The target is an Hpt domain-containing protein from Ignavibacteria.

Target sequence (possibly a single domain): MRNNLNSAEFKYIRLDYLDELTGGDEEIMEEMLKLFLENTPVSLKNLGELCTQKNYEELKKAAHKFKPTLSYVGILELEGVVPEIEKLAGEADPEGKIPELLKELAFYCEKGVQEISSYFNKKQE

Starting nanobody, numbered sequentially along the chain: DVQLVESGGGLVQPGGSLRLSCAASESTSSSAFDAWYRQGPGEQRELVAVIISEDFGAYADSVKGRFTISRDNAKNMVYLLMSNLRPEDTAVYYCNRNSLNPWGQGTQVTVSS

Backbone model:
């Protein structure tokens, strides 16, 4: 990686896949990170609302649609979490496990958002 | 294995337009990234555009405002609409999905007066 992202202080975000995908192009990598910042809070709120409403058909679709955005930021702690939410939503969550998974998803996504936001704030300085 | 086949290349004049197509042999992942890369003579393959969700994509600076990536999931097709082509866009263009598939043969785009 031959850009400022190499020196960034990421604990949860892992750029290995994004770097491979883009060939280390800093501007494309930053554009994809900005899309993560823009889309993730909205997606988390929507997933939470759909879960509260027990609207499992739409919850399954929303979880499915969120997977690509999450996959390129490399948060290892979230491996399997969105696929499991999608699977359980397809079964109408018979044991009520989705709320715990959404809390886990939100926790690590918010850590990722904080790290990426800090990177861009420092870059503006 | 999913096979991705590029088509739509050709010879065009500067300022012209082309639409490249990428046909997948099967719908293997509805949550995959689809991307277009290109490789010019004597150069390394570079990312041109990537589609992340139905309507969101990212582009190399050299093609922003001129190229548009799109996807038709019903037809298992990915497209690259290229406009205002320049000689520097001359390359073999490749599509790939999540970098999990082998590279195809690509489709040649030549921009020459």
């Amino acid at each position: 990686m031959r850009n400022n992202l190499n020196s960034a202080e990421f604990k949860y975000i892992r750029l290995d896949y994004l770097d491979e995908l883009t060939g280390g192009d800093e501007e494309i990598m930053e554009e994809m990170l900005k899309l993560f910042l823009e889309n993730t809070p909205v997606s988390l709120k929507n997933l939470g609302e759909l879960c509260t409403q027990k609207n499992y058909e739409e919850l399954k679709k929303a979880a499915h649609k969120f997977k690509p955005t999450l996959s390129y930021v490399g948060i290892l702690e979230l491996e399997g979490v969105v696929p499991e939410i999608e699977k359980l939503a397809g079964e109408a969550d018979p044991e009520g496990k989705i709320p715990e998974l959404l809390k886990e998803l939100a926790f690590y996504c918010e850590k990722g958002v904080q790290e990426i936001s800090s990177y861009f704030n420092k870059k503006q300085e | 294995d999913v096979q991705l086949v590029e088509s739509g290349g050709g010879l065009v004049q500067p300022g012209g337009s082309l639409r490249l197509s990428c046909a997948a042999s099967e719908s293997t992942s509805s949550s995959a990234f689809d991307a277009w890369y290109r490789q010019g003579p004597g150069e390394q393959r570079e990312l041109v555009a990537v589609i992340i969700s139905e309507d969101f994509g990212a582009y190399a600076d050299s093609v922003k405002g001129r190229f548009t990536i799109s996807r038709d999931n019903a037809k298992n097709m990915v497209y690259l609409l290229m406009s205002n082509l320049r000689p520097e866009d001359t390359a073999v263009y490749y599509c790939n999905r999540n970098s999990l598939n082998p590279w195809g043969q690509g489709t040649q785009v030549t921009v020459s007066s």

Every structure here is a prediction, and every verdict on binding is computed from those modelled interfaces rather than measured.

The first design makes two CDR2 substitutions, Val50→Leu and Ala58→Tyr. The binder's Val50 rests against target Met32, and its Ala58 against target Glu31. Does predicted binding go up, go down or stay flat?

Result: Down, by a lot. The variant has no reliable placement on the target. Both side chains grow, so crowding is a plausible cause, though either could be responsible. The starting nanobody remains the current lead.

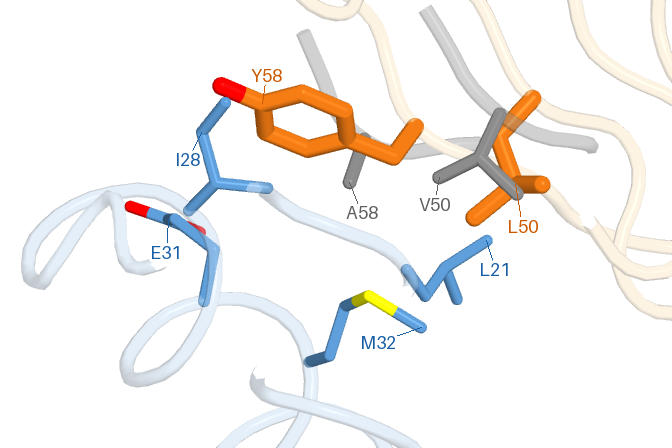
Val50→Leu and Ala58→Tyr beside target Leu21, Ile28, Glu31 and Met32, with old side chains in gray, new ones in orange and target residues in blue. Dashes in these pictures mark polar contacts in a single prediction; the description keeps to bonds found in a majority of the models.

Should you prioritize Phe56→Trp with Tyr59→Asp? Both CDR2 residues make only light contact, Phe56 with target Asn39 and Tyr59 with target Ile28 and Glu31.

Result: No particular reason; predicted binding is about the same, so the current lead stays. The binder is modelled in a different pose, with Trp56 against target Gly48, Leu102 and Lys103, and Asp59 grazing target Phe107. A similar outcome can hide a very different interface.

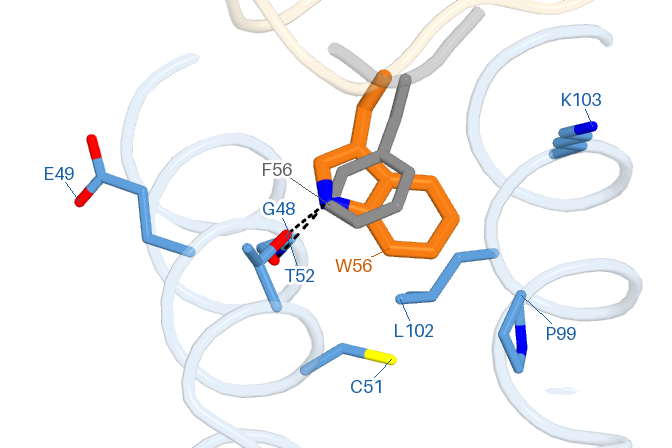
Phe56→Trp near target Gly48, Leu102 and Lys103, with the earlier binder overlaid on the variant's pose.

Would Ser30→Thr with Gly57→Ala make the binder better? Ser30, in CDR1, brushes target His64, while Gly57, in CDR2, just reaches target Glu31 and Leu35.

Result: Probably not; the prediction looks unchanged, and neither substitution is kept. Thr30 still brushes target His64, and Ala57 has no consistent partner. These small additions probably sit too far toward the edge to matter much.

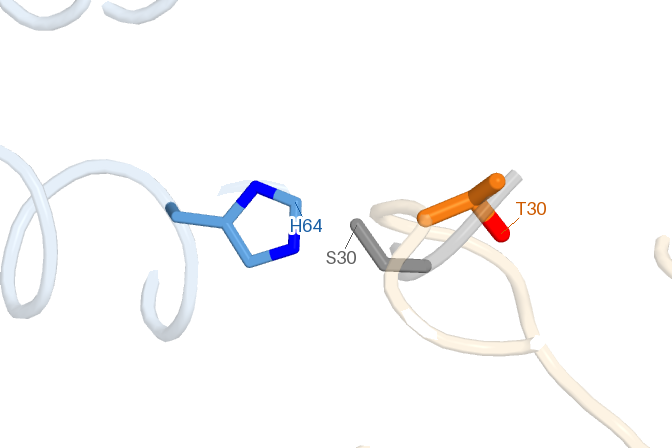
Ser30→Thr beside target His64.

Up, down or flat: how do Val50→Pro and Asn98→Leu affect predicted binding? Val50 leans on target Met32, and Asn98, in CDR3, hydrogen-bonds through its backbone to target Tyr17.

Result: Sharply down, with no dependable pose. Proline lacks a backbone NH and may distort the strand around position 50, while leucine could change how CDR3 sits. This pairing cannot separate the two effects.

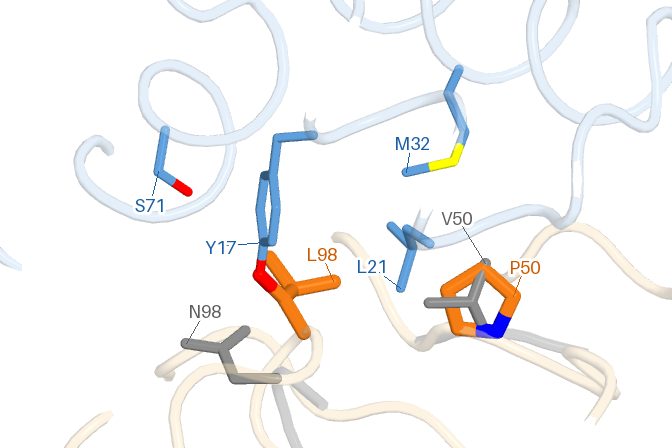
Val50→Pro and Asn98→Leu with target Tyr17, Leu21, Met32 and Ser71.

Is Ser30→Asn with Val50→Phe worth prioritizing? Ser30 only skims target His64, whereas Val50 nestles against target Met32.

Result: No, deprioritize it; expected binding falls steeply. No convincing complex emerges. Val50 has now been replaced in three heavy losses with different partners, which suggests that the spot by target Met32 needs a particular shape as well as hydrophobic character.

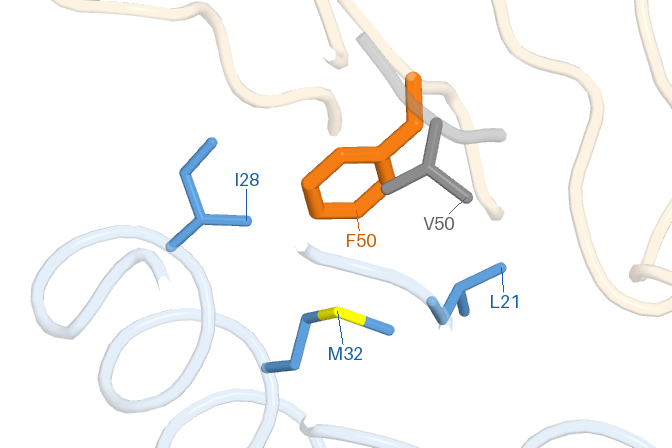
Val50→Phe among target Leu21, Ile28 and Met32.

Would Ser30→Arg with Ala58→Asn improve the binder? Ser30 lies at the fringe by target His64, and Ala58 sets its methyl group against target Glu31.

Result: Probably not; it is predicted to be worse, and its pose is uncertain. Asparagine may be too large for alanine's spot, or arginine may sit poorly near the target's positively charged Lys67. There are no trustworthy contacts to check either idea.

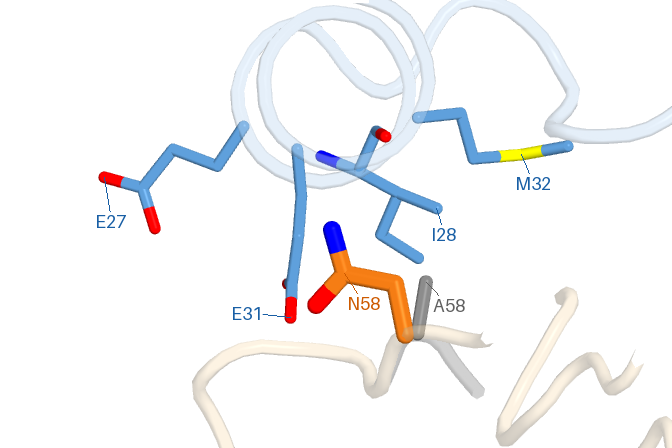
Ala58→Asn overlaid on the earlier pose, near target Glu27, Ile28, Glu31 and Met32.

Which way does predicted binding move with Ser31→Asp and Phe33→Tyr, both in CDR1? Ser31 sits against target Lys67 and Pro68, and Phe33 among target Tyr17, Pro68 and Tyr72.

Result: Far down. Aspartate near a lysine looks attractive on paper, yet the binder finds no clear placement. Tyrosine's hydroxyl may be costly to bury in this largely nonpolar patch, and the new charge at position 31 could also contribute.

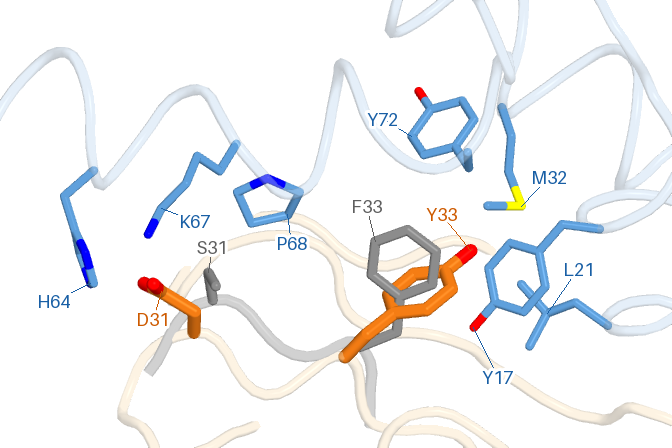
Ser31→Asp and Phe33→Tyr overlaid on the earlier pose, with target Tyr17, Lys67, Pro68 and Tyr72.

Should Ser53→Thr with Gly57→Ala be high on your list to make? In CDR2, Ser53 has no regular contact with the target, and Gly57 only grazes target Glu31 and Leu35.

Result: Yes, prioritize it; predicted binding rises, and this design becomes the current lead with both substitutions. Neither new residue consistently touches the target, so direct contacts don't explain the gain. Both restrict the backbone more than their predecessors and may steady the loop. Gly57→Ala brought no gain alongside Ser30→Thr, which hints at a role for Thr53 without isolating it.

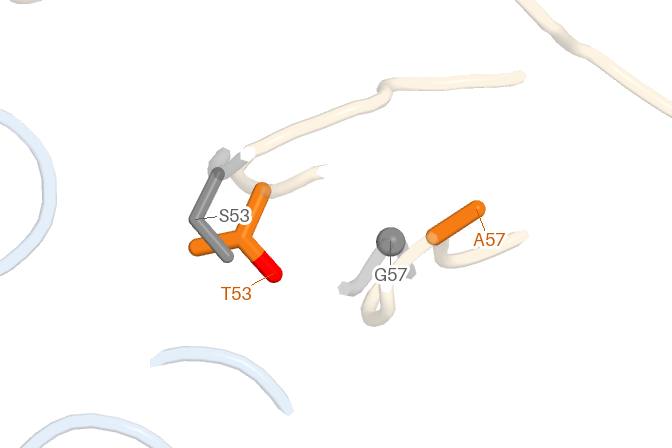
Ser53→Thr and Gly57→Ala, with no target residue near enough to be drawn.

Would Phe33→Asp with Asn98→Gln make a better binder? In the current lead, Phe33 lies against target Tyr17 and Leu21, and the backbone of Asn98 hydrogen-bonds to that same tyrosine.

Result: Probably not; the prediction is much worse. Asp33 gains a hydrogen bond to target Tyr17, but the ring's packing is gone and Gln98 only brushes the tyrosine. The new polar contact seems a poor trade for hydrophobic cover and the backbone bond.

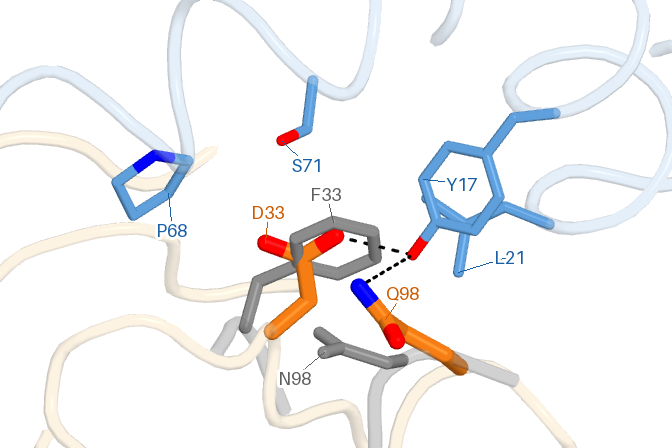
Phe33→Asp and Asn98→Gln with target Tyr17, Leu21, Pro68 and Ser71.

Do Ser30→Asp and Phe33→Tyr send predicted binding up, send it down or leave it flat? Ser30 lightly touches target His64 and Pro68, while Phe33 covers target Tyr17 and Leu21.

Result: Down, heavily. The pose shifts, so Tyr33 meets target Pro41 and hydrogen-bonds to target Glu110, while Asp30 skims target Lys45. The binder also loses Ile52's contact with target Met32 and Asn98's bond to target Tyr17. Added polarity in CDR1 may be a poor match for the original site.

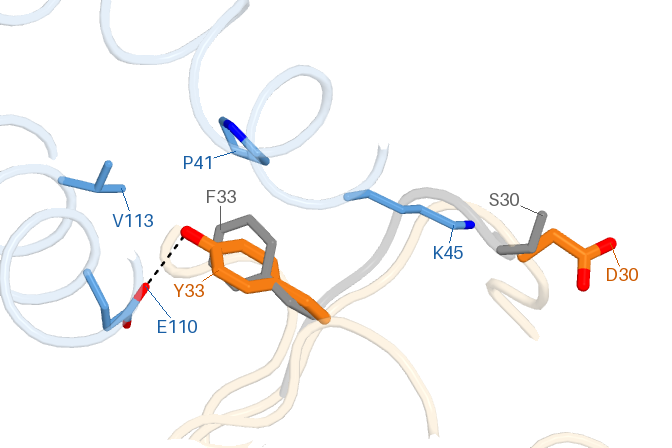
Ser30→Asp and Phe33→Tyr near target Pro41, Lys45 and Glu110, with the earlier binder overlaid on the variant's pose.

Does Phe33→Tyr with Ile52→Met deserve priority? Phe33 contacts target Tyr17 and Leu21, and Ile52, in CDR2, tucks among target Met32, Leu35 and Tyr72.

Result: No; computed binding drops a long way. The binder adopts another pose, with Tyr33 against target Pro41, Leu44 and Glu110, hydrogen-bonding to the last, and Met52 against target Leu44 and Ala106. Three designs containing Tyr33 have now fared badly, casting suspicion on its hydroxyl, although each carried a second substitution.

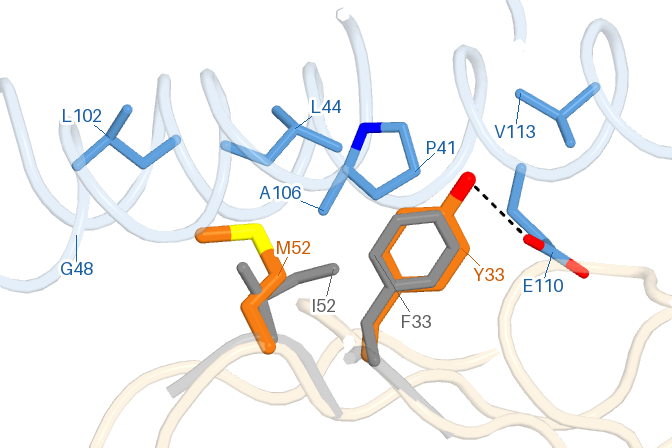
Phe33→Tyr and Ile52→Met near target Pro41, Leu44, Ala106 and Glu110, with the earlier binder overlaid on the variant's pose.

Would Val50→Thr with Ser99→Arg help? In the current lead, Val50 makes glancing contact with target Leu21, Ile28 and Met32, as does CDR3's Ser99 with target Tyr17 and Leu21.

Result: Probably not; it looks far worse in the prediction, which yields no reliable pose. Threonine keeps valine's shape but swaps a methyl for a hydroxyl, and arginine adds bulk and charge. Either could be unwelcome on the greasy surface around target Leu21.

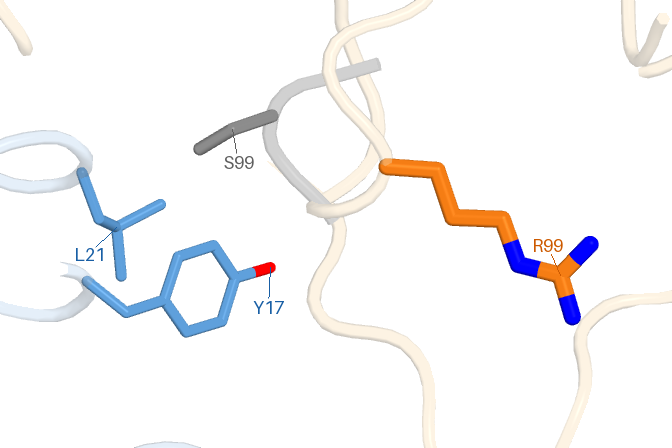
Ser99→Arg overlaid on the earlier pose, beside target Tyr17 and Leu21.

Up, down or flat: what is predicted for Ile52→His with Phe56→Tyr? Ile52 fits against target Met32, Leu35 and Tyr72, and Phe56 now rests on target Glu31 and Leu35.

Result: Down by a wide margin, with no clear binding position. Both substitutions add polar atoms, and histidine in particular seems ill suited to the hydrophobic neighbors that isoleucine had.

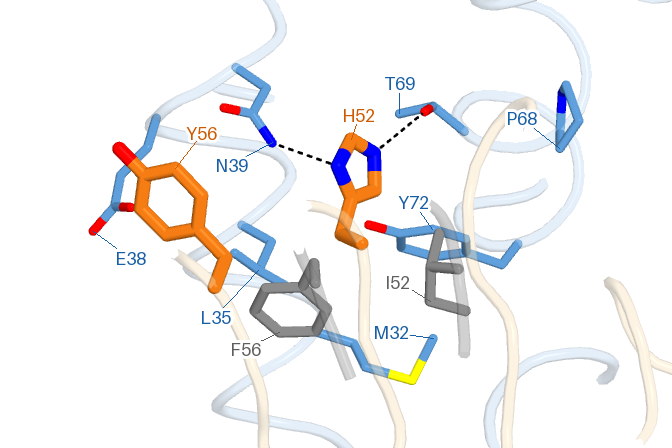
Ile52→His and Phe56→Tyr with target Met32, Leu35, Asn39 and Tyr72.

Should you prioritize Ile52→Val with Asn98→Leu? Ile52 spans target Met32, Leu35 and Tyr72, while Asn98 supplies the backbone hydrogen bond to target Tyr17.

Result: No, deprioritize it; predicted binding falls. In a shifted pose, Val52 keeps only target Leu35, and Leu98 scarcely reaches target Tyr17. Valine, one carbon smaller, may underfill the site, and the lost hydrogen bond probably adds to the cost.

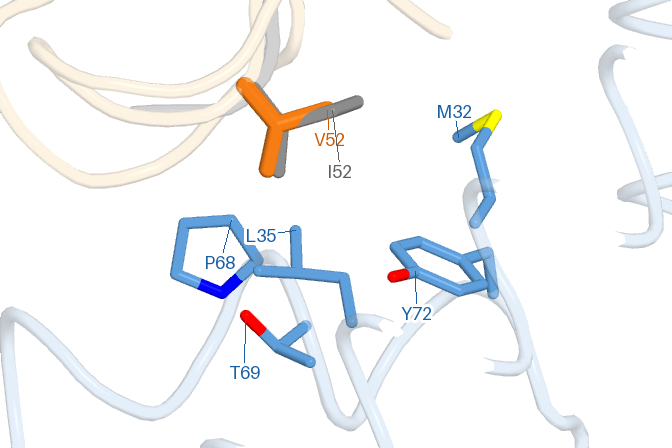
Ile52→Val with target Met32, Leu35, Pro68 and Tyr72.

Would the binder benefit from Ser30→Tyr with Asn98→Leu? Ser30 grazes target His64 and Pro68, and Asn98's backbone is bonded to target Tyr17.

Result: Probably not; modelled binding is worse. Tyr30 finds no lasting contact. Leu98 settles against target Leu21, but the backbone bond disappears, as does Phe33's packing against target Tyr17. Asparagine's side chain may help hold the backbone where that bond can form.

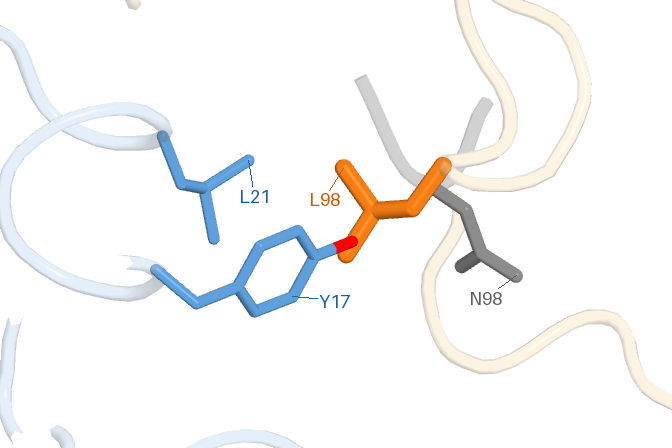
Asn98→Leu beside target Tyr17 and Leu21.

Does predicted binding rise, fall or hold with Phe33→Met and Phe56→Leu? The ring at position 33 lies on target Tyr17 and Leu21, and the one at 56 on target Glu31 and Leu35.

Result: Up, and the current lead now takes on both substitutions. Met33 fits against target Tyr17 and Tyr72, while Leu56 lightly touches target Leu35, Asn39 and Thr69. Methionine is flexible and nonpolar, and its sulfur pairs well with aromatic rings, which may explain why it fares better than tyrosine or aspartate. The credit still belongs to the pair.

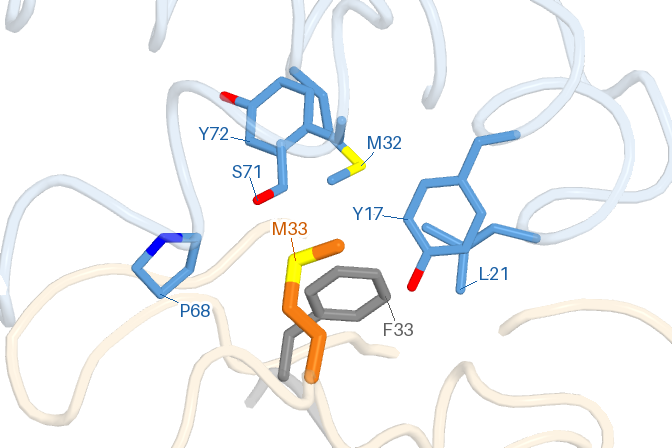
Phe33→Met with target Tyr17, Leu21, Pro68 and Tyr72.

Is there a case for prioritizing Ser31→Asn with Ala32→Ser? In CDR1, Ser31 leans on target Lys67, and Ala32 has no consistent target partner.

Result: No particular reason; expected binding is about level, and the current lead stands. Asn31 only brushes target Lys67, and Ser32 makes no regular contact either. This stretch appears to tolerate modest, uncharged changes.

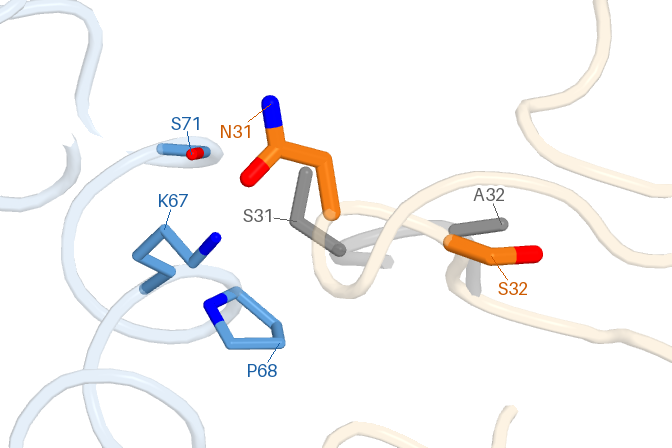
Ser31→Asn and Ala32→Ser near target Lys67, Pro68 and Ser71.

Would Ile52→Asp with Leu56→Gln be an improvement? Ile52 now sits among target Met32, Pro68 and Tyr72, while Leu56 skims target Leu35, Asn39 and Thr69.

Result: Probably not; predicted binding is far worse, and no credible pose remains. Burying aspartate here would strip water from a charge with little to compensate. That is a likely cause, although glutamine's share is unknown.

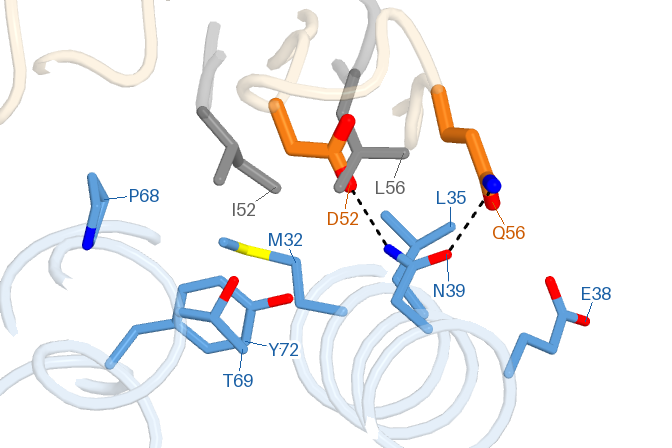
Ile52→Asp and Leu56→Gln with target Met32, Leu35, Asn39, Pro68 and Tyr72.

Up, down or flat: how do Val50→Thr and Asn98→Ser affect predicted binding? Val50 now presses on target Leu21 and Met32, and Asn98 retains its backbone bond to target Tyr17.

Result: Steeply down, so neither substitution is kept. Thr50 still meets target Met32 but no longer presses on target Leu21, while Ser98 both touches and hydrogen-bonds to target Tyr17. These modest contact changes don't fully explain so large a drop, though burying threonine's hydroxyl could contribute.

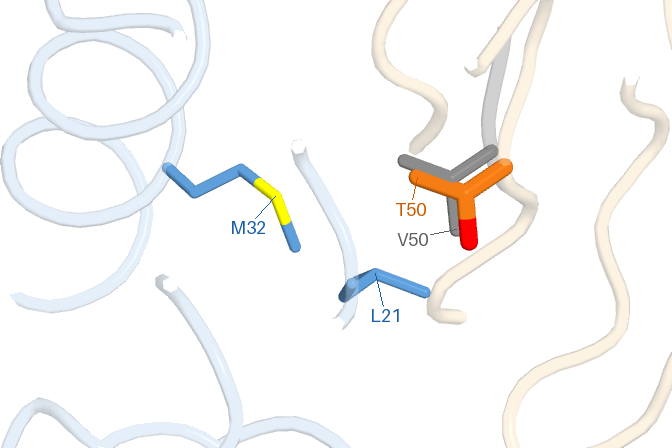
Val50→Thr beside target Leu21 and Met32.

The best design overall carries Phe33→Met, Ser53→Thr, Phe56→Leu and Gly57→Ala. It is predicted to bind far better than the starting nanobody, with moderate confidence in its modelled interface.

Final sequence: DVQLVESGGGLVQPGGSLRLSCAASESTSSSAMDAWYRQGPGEQRELVAVIITEDLAAYADSVKGRFTISRDNAKNMVYLLMSNLRPEDTAVYYCNRNSLNPWGQGTQVTVSS

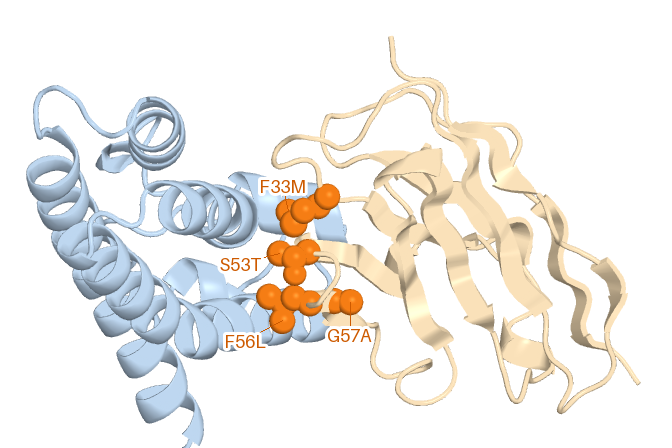
The whole final complex, with the target in pale blue, the binder in pale orange and side chains that differ from the start as orange spheres.

So what does this target want? Substitutions always came in pairs, so the lessons for single positions are inferences. The predictions favor a closely fitted hydrophobic center on the binder: flexible Met33 against target Tyr17 and Tyr72, compact Val50 against target Leu21 and Met32, and branched Ile52 against target Met32, Pro68 and Tyr72. They also favor keeping Asn98, whose backbone bonds to target Tyr17. Every design that replaced Val50, Ile52 or Asn98 lost ground.

Around that center, the predictions favor a CDR2 with Thr53, Leu56 and Ala57. In the final model, the binder's Thr53 rests against target Lys65, its Asp55 forms a salt bridge with that lysine, and its small Ala58 fits against target Glu31. The framework contributes too, though these positions were never varied: Tyr37 hydrogen-bonds to the backbone of target Leu21, Leu47 covers target Thr22 and Ile28, and Lys64 pairs with target Glu31. Binder Asp61 remains near target Glu27, a possible source of repulsion.

Binder positions 30 to 32 accept some mild changes but showed no gain. The predictions argue against charge or added polarity at 33, 50 and 52, extra bulk at 50 or 58, and substitutions that pick up contacts elsewhere at the expense of the target's patch around Tyr17, Met32 and Tyr72.